# Side-chain swaps in an antibody against a glyoxalase-family protein

Charged side chains are comfortable in water, and a binder that covers them must make up for the water it displaces. This site on a glyoxalase/bleomycin resistance protein/dioxygenase from Pseudomonadota posed that problem: its helices and loops mixed arginines and acidic residues with exposed backbone and a few nonpolar side chains.

Target sequence: MAVQLNHTIVWSSDQTMSARFLAEILGRPAPTRFGHFDVVELDNGVSLDFADAKGSIHPQHYAFLISDADFDAVLSRIRERGLEYWADPMRHRPGEINHNNGGRGVYFPDPDGHFLEVITRPYGSSAAEPVASG

Starting antibody Fv: VH: QVQLQQSGPGLVKPSQTLSLTCTVAGGSVSSRAYSYSWIRQPAGKGLEWIGRIFYSGTTWYNPSLKSRVTISVDTSKNQFSLRLSSVTAEDTAVYYCARRQLLYTSSEPASEVWGKGTTVTVSS VL: AIRMTQSPSSLSASVGDRVTITCQASQDIDRVLNWYQQKPGKAPKLLIYVASKLATGVPSRFSGSGFGTDFTFTISSLQPEDIATYYCQQTYEIPWTFGQGTKLEIK

Here is the predicted structure of the unmutated complex.
């Protein structure tokens, strides 16, 4: 029996706006309400359950695997808004995308500073493995 | 409701540095929801984007001006500023500041607020 | 830099007319294009973003369409207060660039 992530909570200052923002950037259907969450469902059956935080929000990292064709659309929606984006997680390459693992990738912030990423090749796809560190 | 209040000199001599300030009234410059731009327009001509600054302090500049331009934000004064060095008569224009909403959705359409403009003449 | 070319440079029309302005980008910009209205002596005002979406508070007589390199801005029924110069702008890549403008006059 395989272990699979089923859902996770995304803490936000305005859960409705944050859920809509992510759904629209990723090209997902409009969020649905489930209990007190606004829910964004991903194509692999995982859901992101947006909830309003009562205190400060500590930024988390979320990475999404998307098709190469969808990457162009996502990048266009990032550019349309004029969002900050970076090729790297350390923010050393602003306004750039990367070509890691033979694909494309980009980092950008959600409304609360969660650090989002879209990629066209799985992390470690060329070498689950390769840890050409350095 | 939110207003951008521009200030700065209207006359600058050639080779000097142009310095303009834009104050956000009725809102906060300290929000990820917005970025701030400078745009200029010579009399009777089109619009030229100078650059922008994000909440983070990251700047994007027009490459044609990059060597002479600095845009900065001062969160304690709720302001962002433009400095353009080594000005010539070609820098004579109306200078606008603008605030762009980055986080719009289909349910909350985009908005953009502009300052009224500062006429800057570069003349010996 | 991506060059934006507007047509026509100027036009005159009567109240109630349908007005169309075009904008051509020198390269594919998807639909990452804005339209601005600038009345004499005033700052520009955002009317259309993402080629076709109305900005906050913009009347429905304004519309836009297009994808790739060819974009159209339309006023369905011209009103007296629409006297202005109209600009397209791409925000696809740096530097962000505007078209040269279209001056609209009412007869």
């Amino acid at each position: 029996m395989a272990v699979q992530l089923n859902h996770t909570i995304v803490w936000s200052s305005d859960q409705t706006m944050s859920a809509r923002f992510l759904a629209e950037i990723l090209g997902r259907p409009a969020p649905t309400r489930f209990g007190h969450f606004d829910v964004v469902e991903l194509d692999n059956g995982v859901s992101l359950d947006f909830a309003d935080a009562k205190g400060s929000i500590h930024p988390q990292h979320y990475a999404f695997l998307i098709s190469d064709a969808d990457f162009d659309a996502v990048l266009s929606r990032i550019r349309e808004r004029g969002l900050e984006y970076w090729a790297d997680p350390m923010r050393h390459r602003p306004g750039e995308i990367n070509h890691n693992n033979g694909g494309r990738g980009v980092y950008f912030p959600d409304p609360d500073g969660h650090f989002l990423e879209v990629i066209t090749r799985p992390y470690g796809s060329s070498a689950a493995e390769p840890v050409a560190s350095g | 409701q939110v207003q951008l209040q521009q200030s700065g000199p209207g006359l600058v001599k050639p080779s000097q540095t142009l310095s303009l300030t834009c104050t956000v009234a009725g809102g906060s410059v300290s929000s990820r929801a917005y970025s701030y731009s400078w745009i200029r327009q010579p009399a009777g001509k089109g619009l030229e984007w100078i650059g922008r600054i994000f909440y983070s302090g990251t700047t994007w500049y027009n490459p044609s001006l990059k060597s002479r331009v600095t845009i900065s934000v001062d969160t304690s004064k709720n302001q962002f500023s433009l400095r353009l060095s080594s000005v010539t008569a070609e820098d004579t224009a109306v200078y606008y500041c603008a605030r762009r909403q980055l986080l719009y959705t289909s349910s909350e359409p985009a908005s953009e607020v502009w300052g009224k403009g500062t006429t800057v003449t570069v003349s010996s | 830099a991506i060059r934006m070319t507007q047509s026509p440079s100027s036009l005159s029309a009567s109240v109630g007319d349908r007005v169309t302005i075009t904008c051509q980008a020198s390269q594919d910009i998807d639909r990452v294009l804005n339209w601005y209205q600038q009345k004499p002596g005033k700052a520009p005002k955002l009317l259309i973003y993402v080629a076709s979406k109305l900005a906050t508070g913009v009347p429905s007589r304004f519309s836009g369409s297009g994808f790739g390199t060819d974009f159209t801005f339309t006023i369905s029924s011209l009103q007296p207060e629409d006297i202005a110069t109209y600009y397209c702008q791409q925000t696809y890549e740096i530097p962000w660039t505007f078209g040269q403008g279209t001056k609209l006059e009412i007869k």

Nothing was measured at the bench, and all structures and effects on binding were computed predictions. Residues were numbered sequentially along each chain, without an antibody numbering scheme. Each candidate was built from the running best and compared with it.

## Heavy-chain S56->L

Heavy-chain S56, in CDR-H2, hydrogen-bonded to target E84. With leucine there, the candidate was predicted to bind worse and was dropped. Its pose was uncertain, but the swap probably left the carboxylate facing a larger group unable to bond with it.

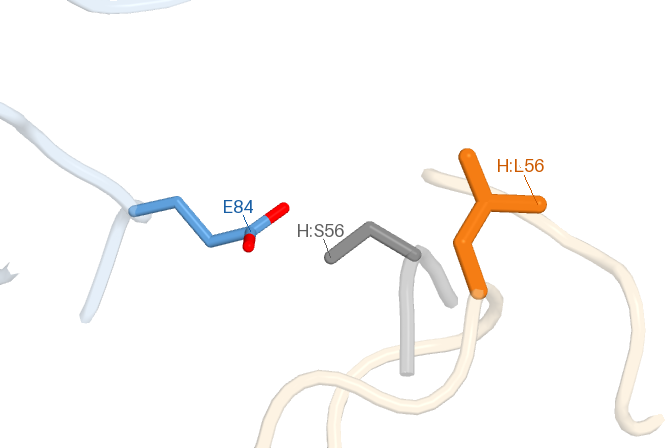
Heavy-chain S56->L near target E84, with the old side chain gray, the new one orange and target residues blue. Throughout, dashed lines are the polar contacts of just the one model drawn; a bond that most other predictions lack is treated as absent in the text.

## Light-chain Y92->F

In CDR-L3, light-chain Y92 lay against target R79 and hydrogen-bonded to it through side chain and backbone. Removing the hydroxyl was predicted to be tolerated, leaving the running best unchanged. Phenylalanine still rested on R79 without those bonds, suggesting that they added little.

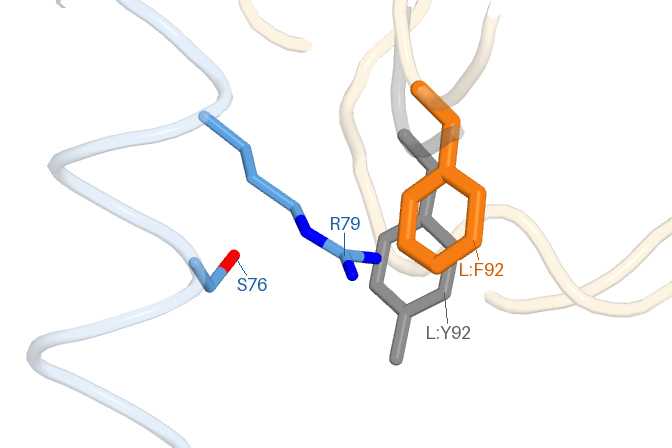
Light-chain Y92->F beside target S76 and R79.

## Heavy-chain S107->Q

Heavy-chain S107, in CDR-H3, touched target R20. Glutamine made no appreciable difference to predicted binding and was not kept. It met the same arginine, apparently gaining nothing from its longer reach or its amide.

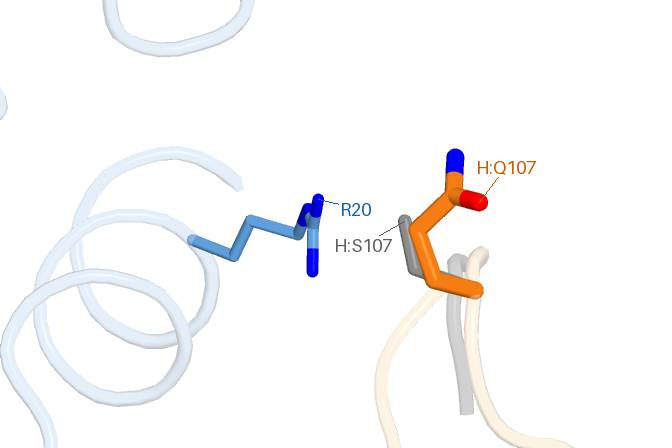
Heavy-chain S107->Q beside target R20.

## Heavy-chain R52->K/R100->H/L102->I

Heavy-chain R52, in CDR-H2, hydrogen-bonded to the backbone of target G82. In CDR-H3, heavy-chain R100 bonded to the backbone of target E80, and heavy-chain L102 covered G82. Swapping all three was predicted to be severely damaging, and the starting design stayed.

No reliable pose emerged. Contacts with backbone may demand an exact reach and shape, though the loss could not be assigned to any one swap.

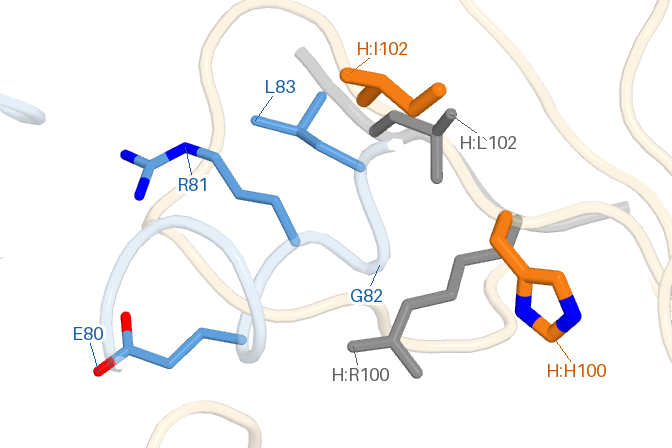
Heavy-chain R100->H/L102->I laid onto the earlier design's pose, with target E80, R81, G82 and L83.

## Heavy-chain W60->Y

The indole of heavy-chain W60, in CDR-H2, leaned on target Y85. The tyrosine candidate was predicted to bind better and became the running best.

The new ring only grazed target E84 and P94, while hydrogen bonds from heavy-chain T58 to target E84 and from heavy-chain R100 to target E80 disappeared. These contacts did not explain the gain.

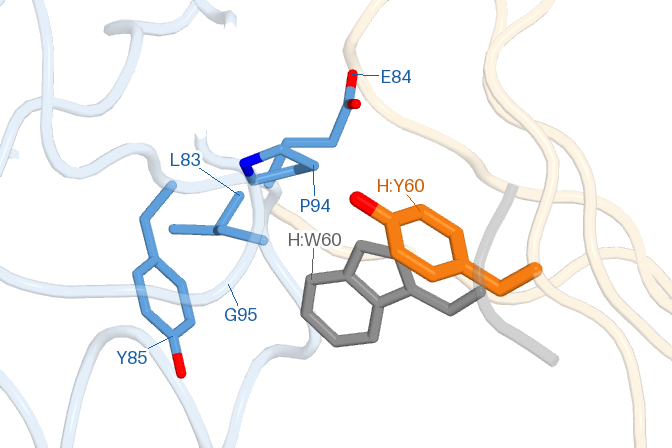
Heavy-chain W60->Y among target L83, E84, Y85, P94 and G95.

## Heavy-chain L102->E

Heavy-chain L102 sat against target G82. Glutamate in its place was predicted to bind far worse, so leucine remained. The complex could not be modelled with confidence. A plausible cause was the cost of burying a charge against glycine, which offered no countercharge.

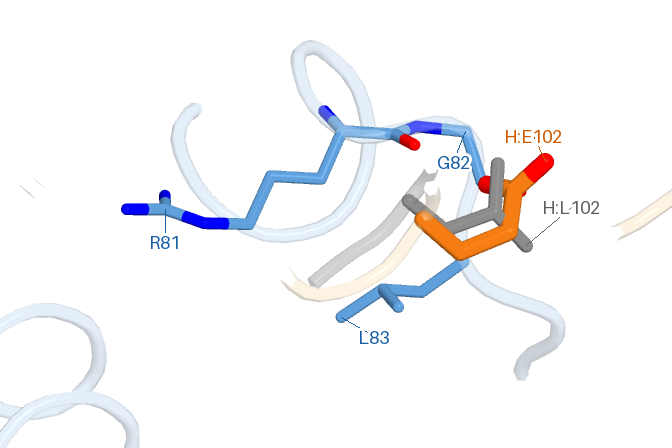
Heavy-chain L102->E near target R81, G82 and L83.

## Heavy-chain S56->D/L103->M/S107->P

Heavy-chain S56 now only brushed target E84. In CDR-H3, heavy-chain L103 nestled against target F21 and P111, and heavy-chain S107 met target R20. Together, the swaps were predicted to be highly damaging and were discarded.

The binding geometry was unresolved. Aspartate might have repelled E84, methionine fitted the nonpolar patch less well, or proline bent the loop, but these effects were not separated.

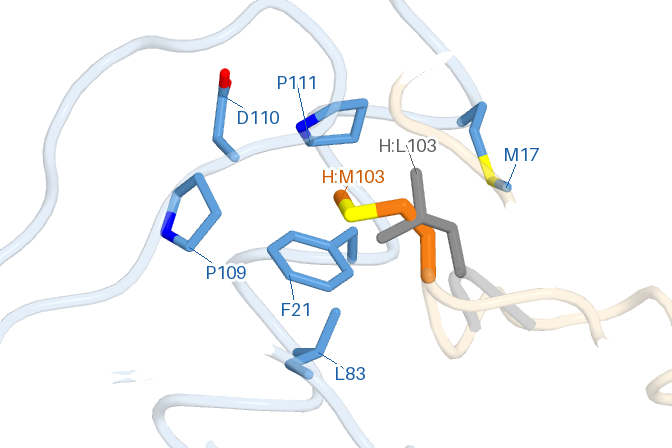
Heavy-chain L103->M laid onto the earlier design's pose, with target M17, F21, L83, P109, D110 and P111.

## Heavy-chain S106->N and light-chain V50->L/Y92->D

Heavy-chain S106, in CDR-H3, held target E24 through side-chain and backbone hydrogen bonds. Light-chain V50, in CDR-L2, touched target E80, while light-chain Y92 lay along target R79 and bonded to it through its backbone. This candidate was predicted to bind much worse and was set aside.

Asparagine kept the backbone bond to E24 but lost the side-chain bond, leucine still touched E80, and aspartate formed a salt bridge with R79. Heavy-chain F54 gained contact with target L83, while heavy-chain L102 left target G82. The salt bridge apparently could not offset the other changes, though no single swap could be blamed.

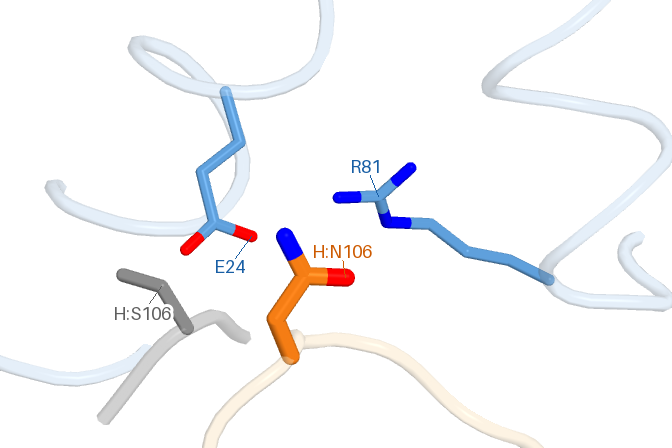
Heavy-chain S106->N beside target E24 and R81.

## Heavy-chain Y104->S

Heavy-chain Y104, in CDR-H3, rested on target R81 and used its backbone to hydrogen-bond to it. Shrinking it to serine was predicted to be damaging, and the running best stood.

The backbone bond survived but the packing vanished, suggesting that the ring mattered. Heavy-chain Y60 gained a hydrogen bond to target E84 and closer contact with E84 and P94, seemingly too little to compensate.

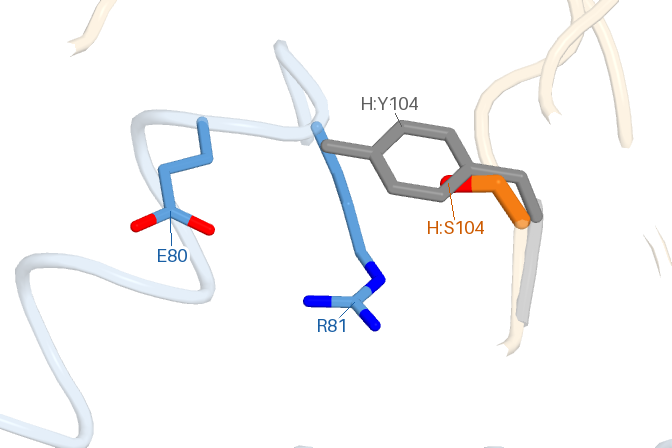
Heavy-chain Y104->S beside target E80 and R81.

## Light-chain Y92->L

Light-chain Y92 still had its packing and backbone bond with target R79. The leucine candidate was predicted to bind about as well, and tyrosine was retained.

Leucine kept only the packing. Elsewhere, heavy-chain Y60 gained a bond to target E84, and heavy-chain L102 lost touch with target G82. As with phenylalanine, a bulky nonpolar surface against R79 seemed sufficient.

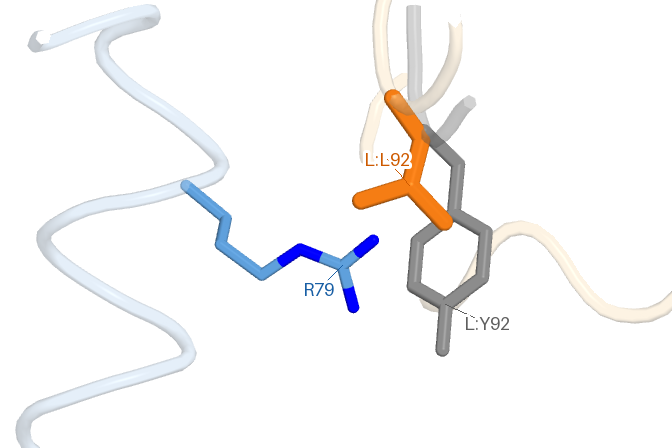
Light-chain Y92->L beside target R79.

## Heavy-chain Y104->F

This swap took the hydroxyl from heavy-chain Y104, which lay against target R81 and made a backbone bond to it. The change was predicted to be advantageous and was carried forward.

Phenylalanine preserved those contacts and also pressed against target E80. Heavy-chain R100 regained its bond to the E80 backbone, and heavy-chain Y60 settled against target E84 with a hydrogen bond. Taken with the serine result, this suggested that the ring was the useful part, perhaps seating better without a hydroxyl to accommodate.

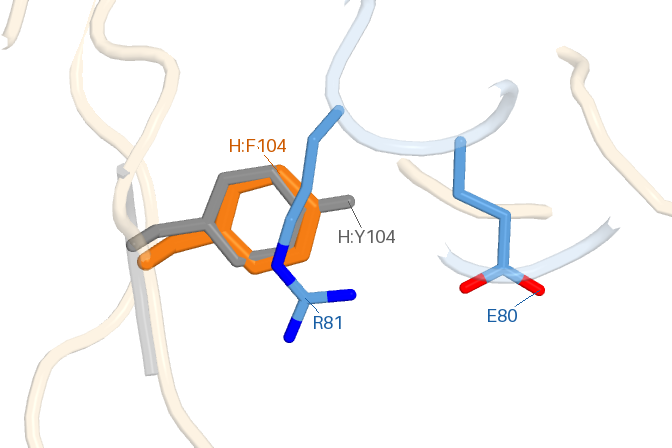
Heavy-chain Y104->F beside target E80 and R81.

## Heavy-chain R100->I

Heavy-chain R100 donated a hydrogen bond to the backbone of target E80. With isoleucine, predicted binding was far worse, so arginine stayed.

No dependable pose was found. Isoleucine could not supply that bond, but an earlier candidate had improved while losing it. Arginine's charge near an acidic residue, or its support of CDR-H3, may therefore also have mattered.

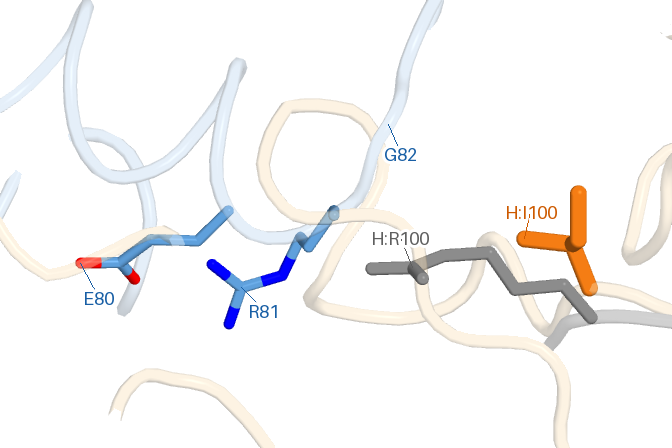
Heavy-chain R100->I near target E80, R81 and G82.

## Light-chain D30->Q

In CDR-L1, light-chain D30 hydrogen-bonded to S76 on a target helix. Glutamine was predicted to bind better and joined the running best.

It lay against S76 without the hydrogen bond. Removing a negative charge near a helix bearing target D72 and E80 may have helped, although the contacts alone did not account for the result.

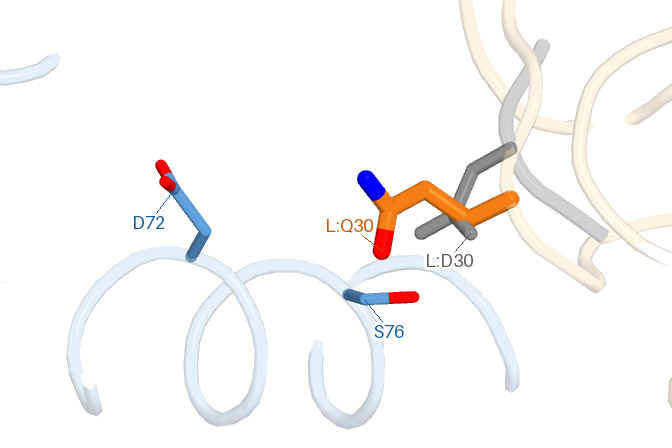
Light-chain D30->Q near target D72 and S76.

## Light-chain W96->Y

Light-chain W96, in CDR-L3, had no lasting contact with the target. The swap to tyrosine was predicted to be damaging and was not adopted.

Tyrosine made no consistent contact either, but CDR-H2 contacts shifted. Target E84 lost heavy-chain Y60 and hydrogen-bonded to heavy-chain S56 and T58 instead, while heavy-chain F54 reached target L83. The tryptophan may have supported the binding loops from behind.

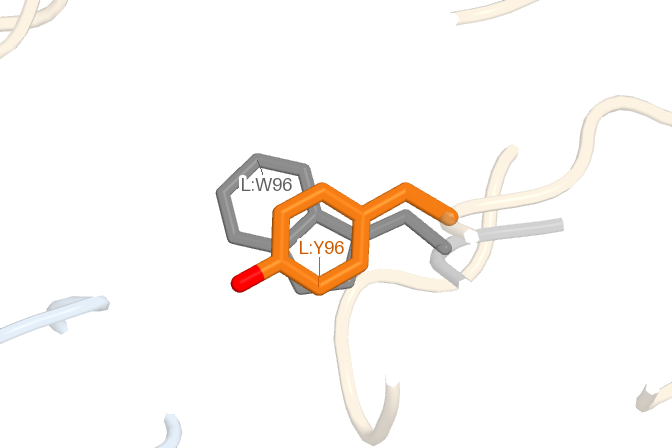
Light-chain W96->Y, with no target residue near enough to draw.

## Heavy-chain F104->Y and light-chain Q30->E/V32->L

Heavy-chain F104 covered target E80 and R81. In CDR-L1, light-chain Q30 touched target S76, and light-chain V32 met target R79 and E80. The combined candidate was predicted to bind worse, leaving the running best in place.

Tyrosine kept the R81 contacts and bonded to the E80 backbone, which heavy-chain R100 released. Glutamate only skimmed S76 and R79, and leucine kept valine's partners. Target E84 again traded heavy-chain Y60 for bonds to heavy-chain S56 and T58. Restoring the hydroxyl and a negative charge plausibly undid earlier gains, though the leucine could also have contributed.

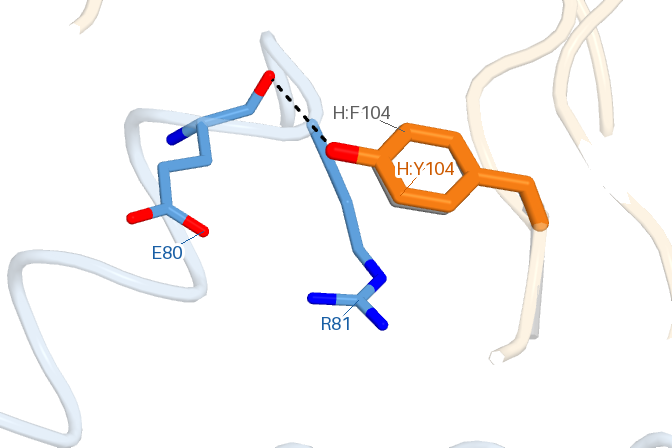
Heavy-chain F104->Y beside target E80 and R81.

## Heavy-chain T58->S/S107->L/S111->E

Heavy-chain T58, in CDR-H2, rested against target E84. In CDR-H3, heavy-chain S107 now touched and hydrogen-bonded to target R20, while heavy-chain S111 had no regular target partner. These swaps were predicted to be advantageous together, and all were kept.

Serine hydrogen-bonded to E84, leucine lay along R20, and glutamate made no persistent target contact. Heavy-chain S106 also gained a bond to R20. Better pairing at E84 or R20 could have explained the gain, but no swap was tested alone.

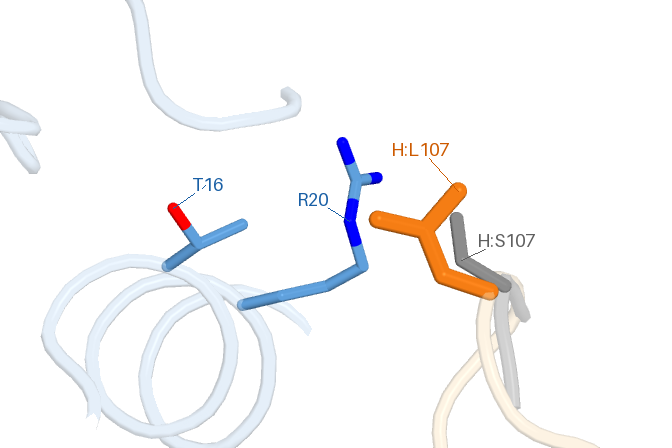
Heavy-chain S107->L near target T16 and R20.

## The final design

The overall best carried heavy-chain T58->S/W60->Y/Y104->F/S107->L/S111->E and light-chain D30->Q. It was predicted to bind far better than the start, with a confidently modelled interface.

Final sequence: VH: QVQLQQSGPGLVKPSQTLSLTCTVAGGSVSSRAYSYSWIRQPAGKGLEWIGRIFYSGSTYYNPSLKSRVTISVDTSKNQFSLRLSSVTAEDTAVYYCARRQLLFTSLEPAEEVWGKGTTVTVSS VL: AIRMTQSPSSLSASVGDRVTITCQASQDIQRVLNWYQQKPGKAPKLLIYVASKLATGVPSRFSGSGFGTDFTFTISSLQPEDIATYYCQQTYEIPWTFGQGTKLEIK

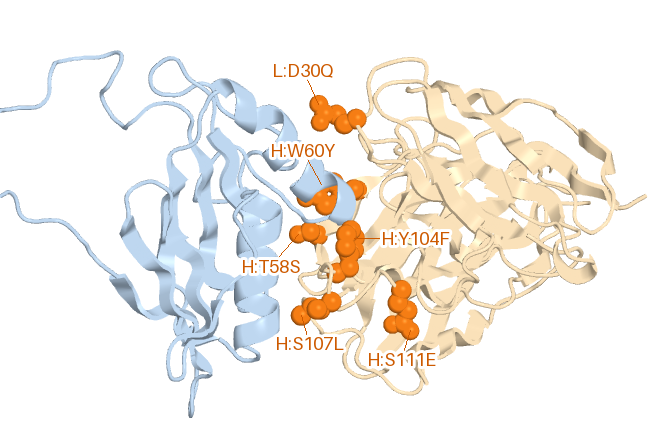
The final complex, with the target pale blue, the binder pale orange and side chains that differ from the start as orange spheres.

## What this target wanted

The predictions favored nonpolar side chains laid against the target's arginines: phenylalanine at heavy-chain 104 on R81, and an aromatic ring or leucine at light-chain 92 on R79. Leucine at heavy-chain 107, on target R20, fitted this pattern but was favored only in combination. Heavy-chain L103 covered the nonpolar patch of target M17, F21 and P111.

Around target E80 and G82, the favored arrangement had heavy-chain R52 and R100 bonding to backbone, with heavy-chain L102 alongside. Single swaps supported keeping the latter two. Target carboxylates were met by hydroxyls, with heavy-chain S58 and Y60 at E84 and heavy-chain S106 at E24. Serine was preferred to leucine at heavy-chain 56, and neutral glutamine to aspartate at light-chain 30.

The predictions argued against putting an acid at heavy-chain 102, removing the arginine at heavy-chain 100 or the ring at heavy-chain 104, and shrinking light-chain W96, despite its lack of steady target contact. An added hydrogen bond or salt bridge was no reliable sign of better predicted binding.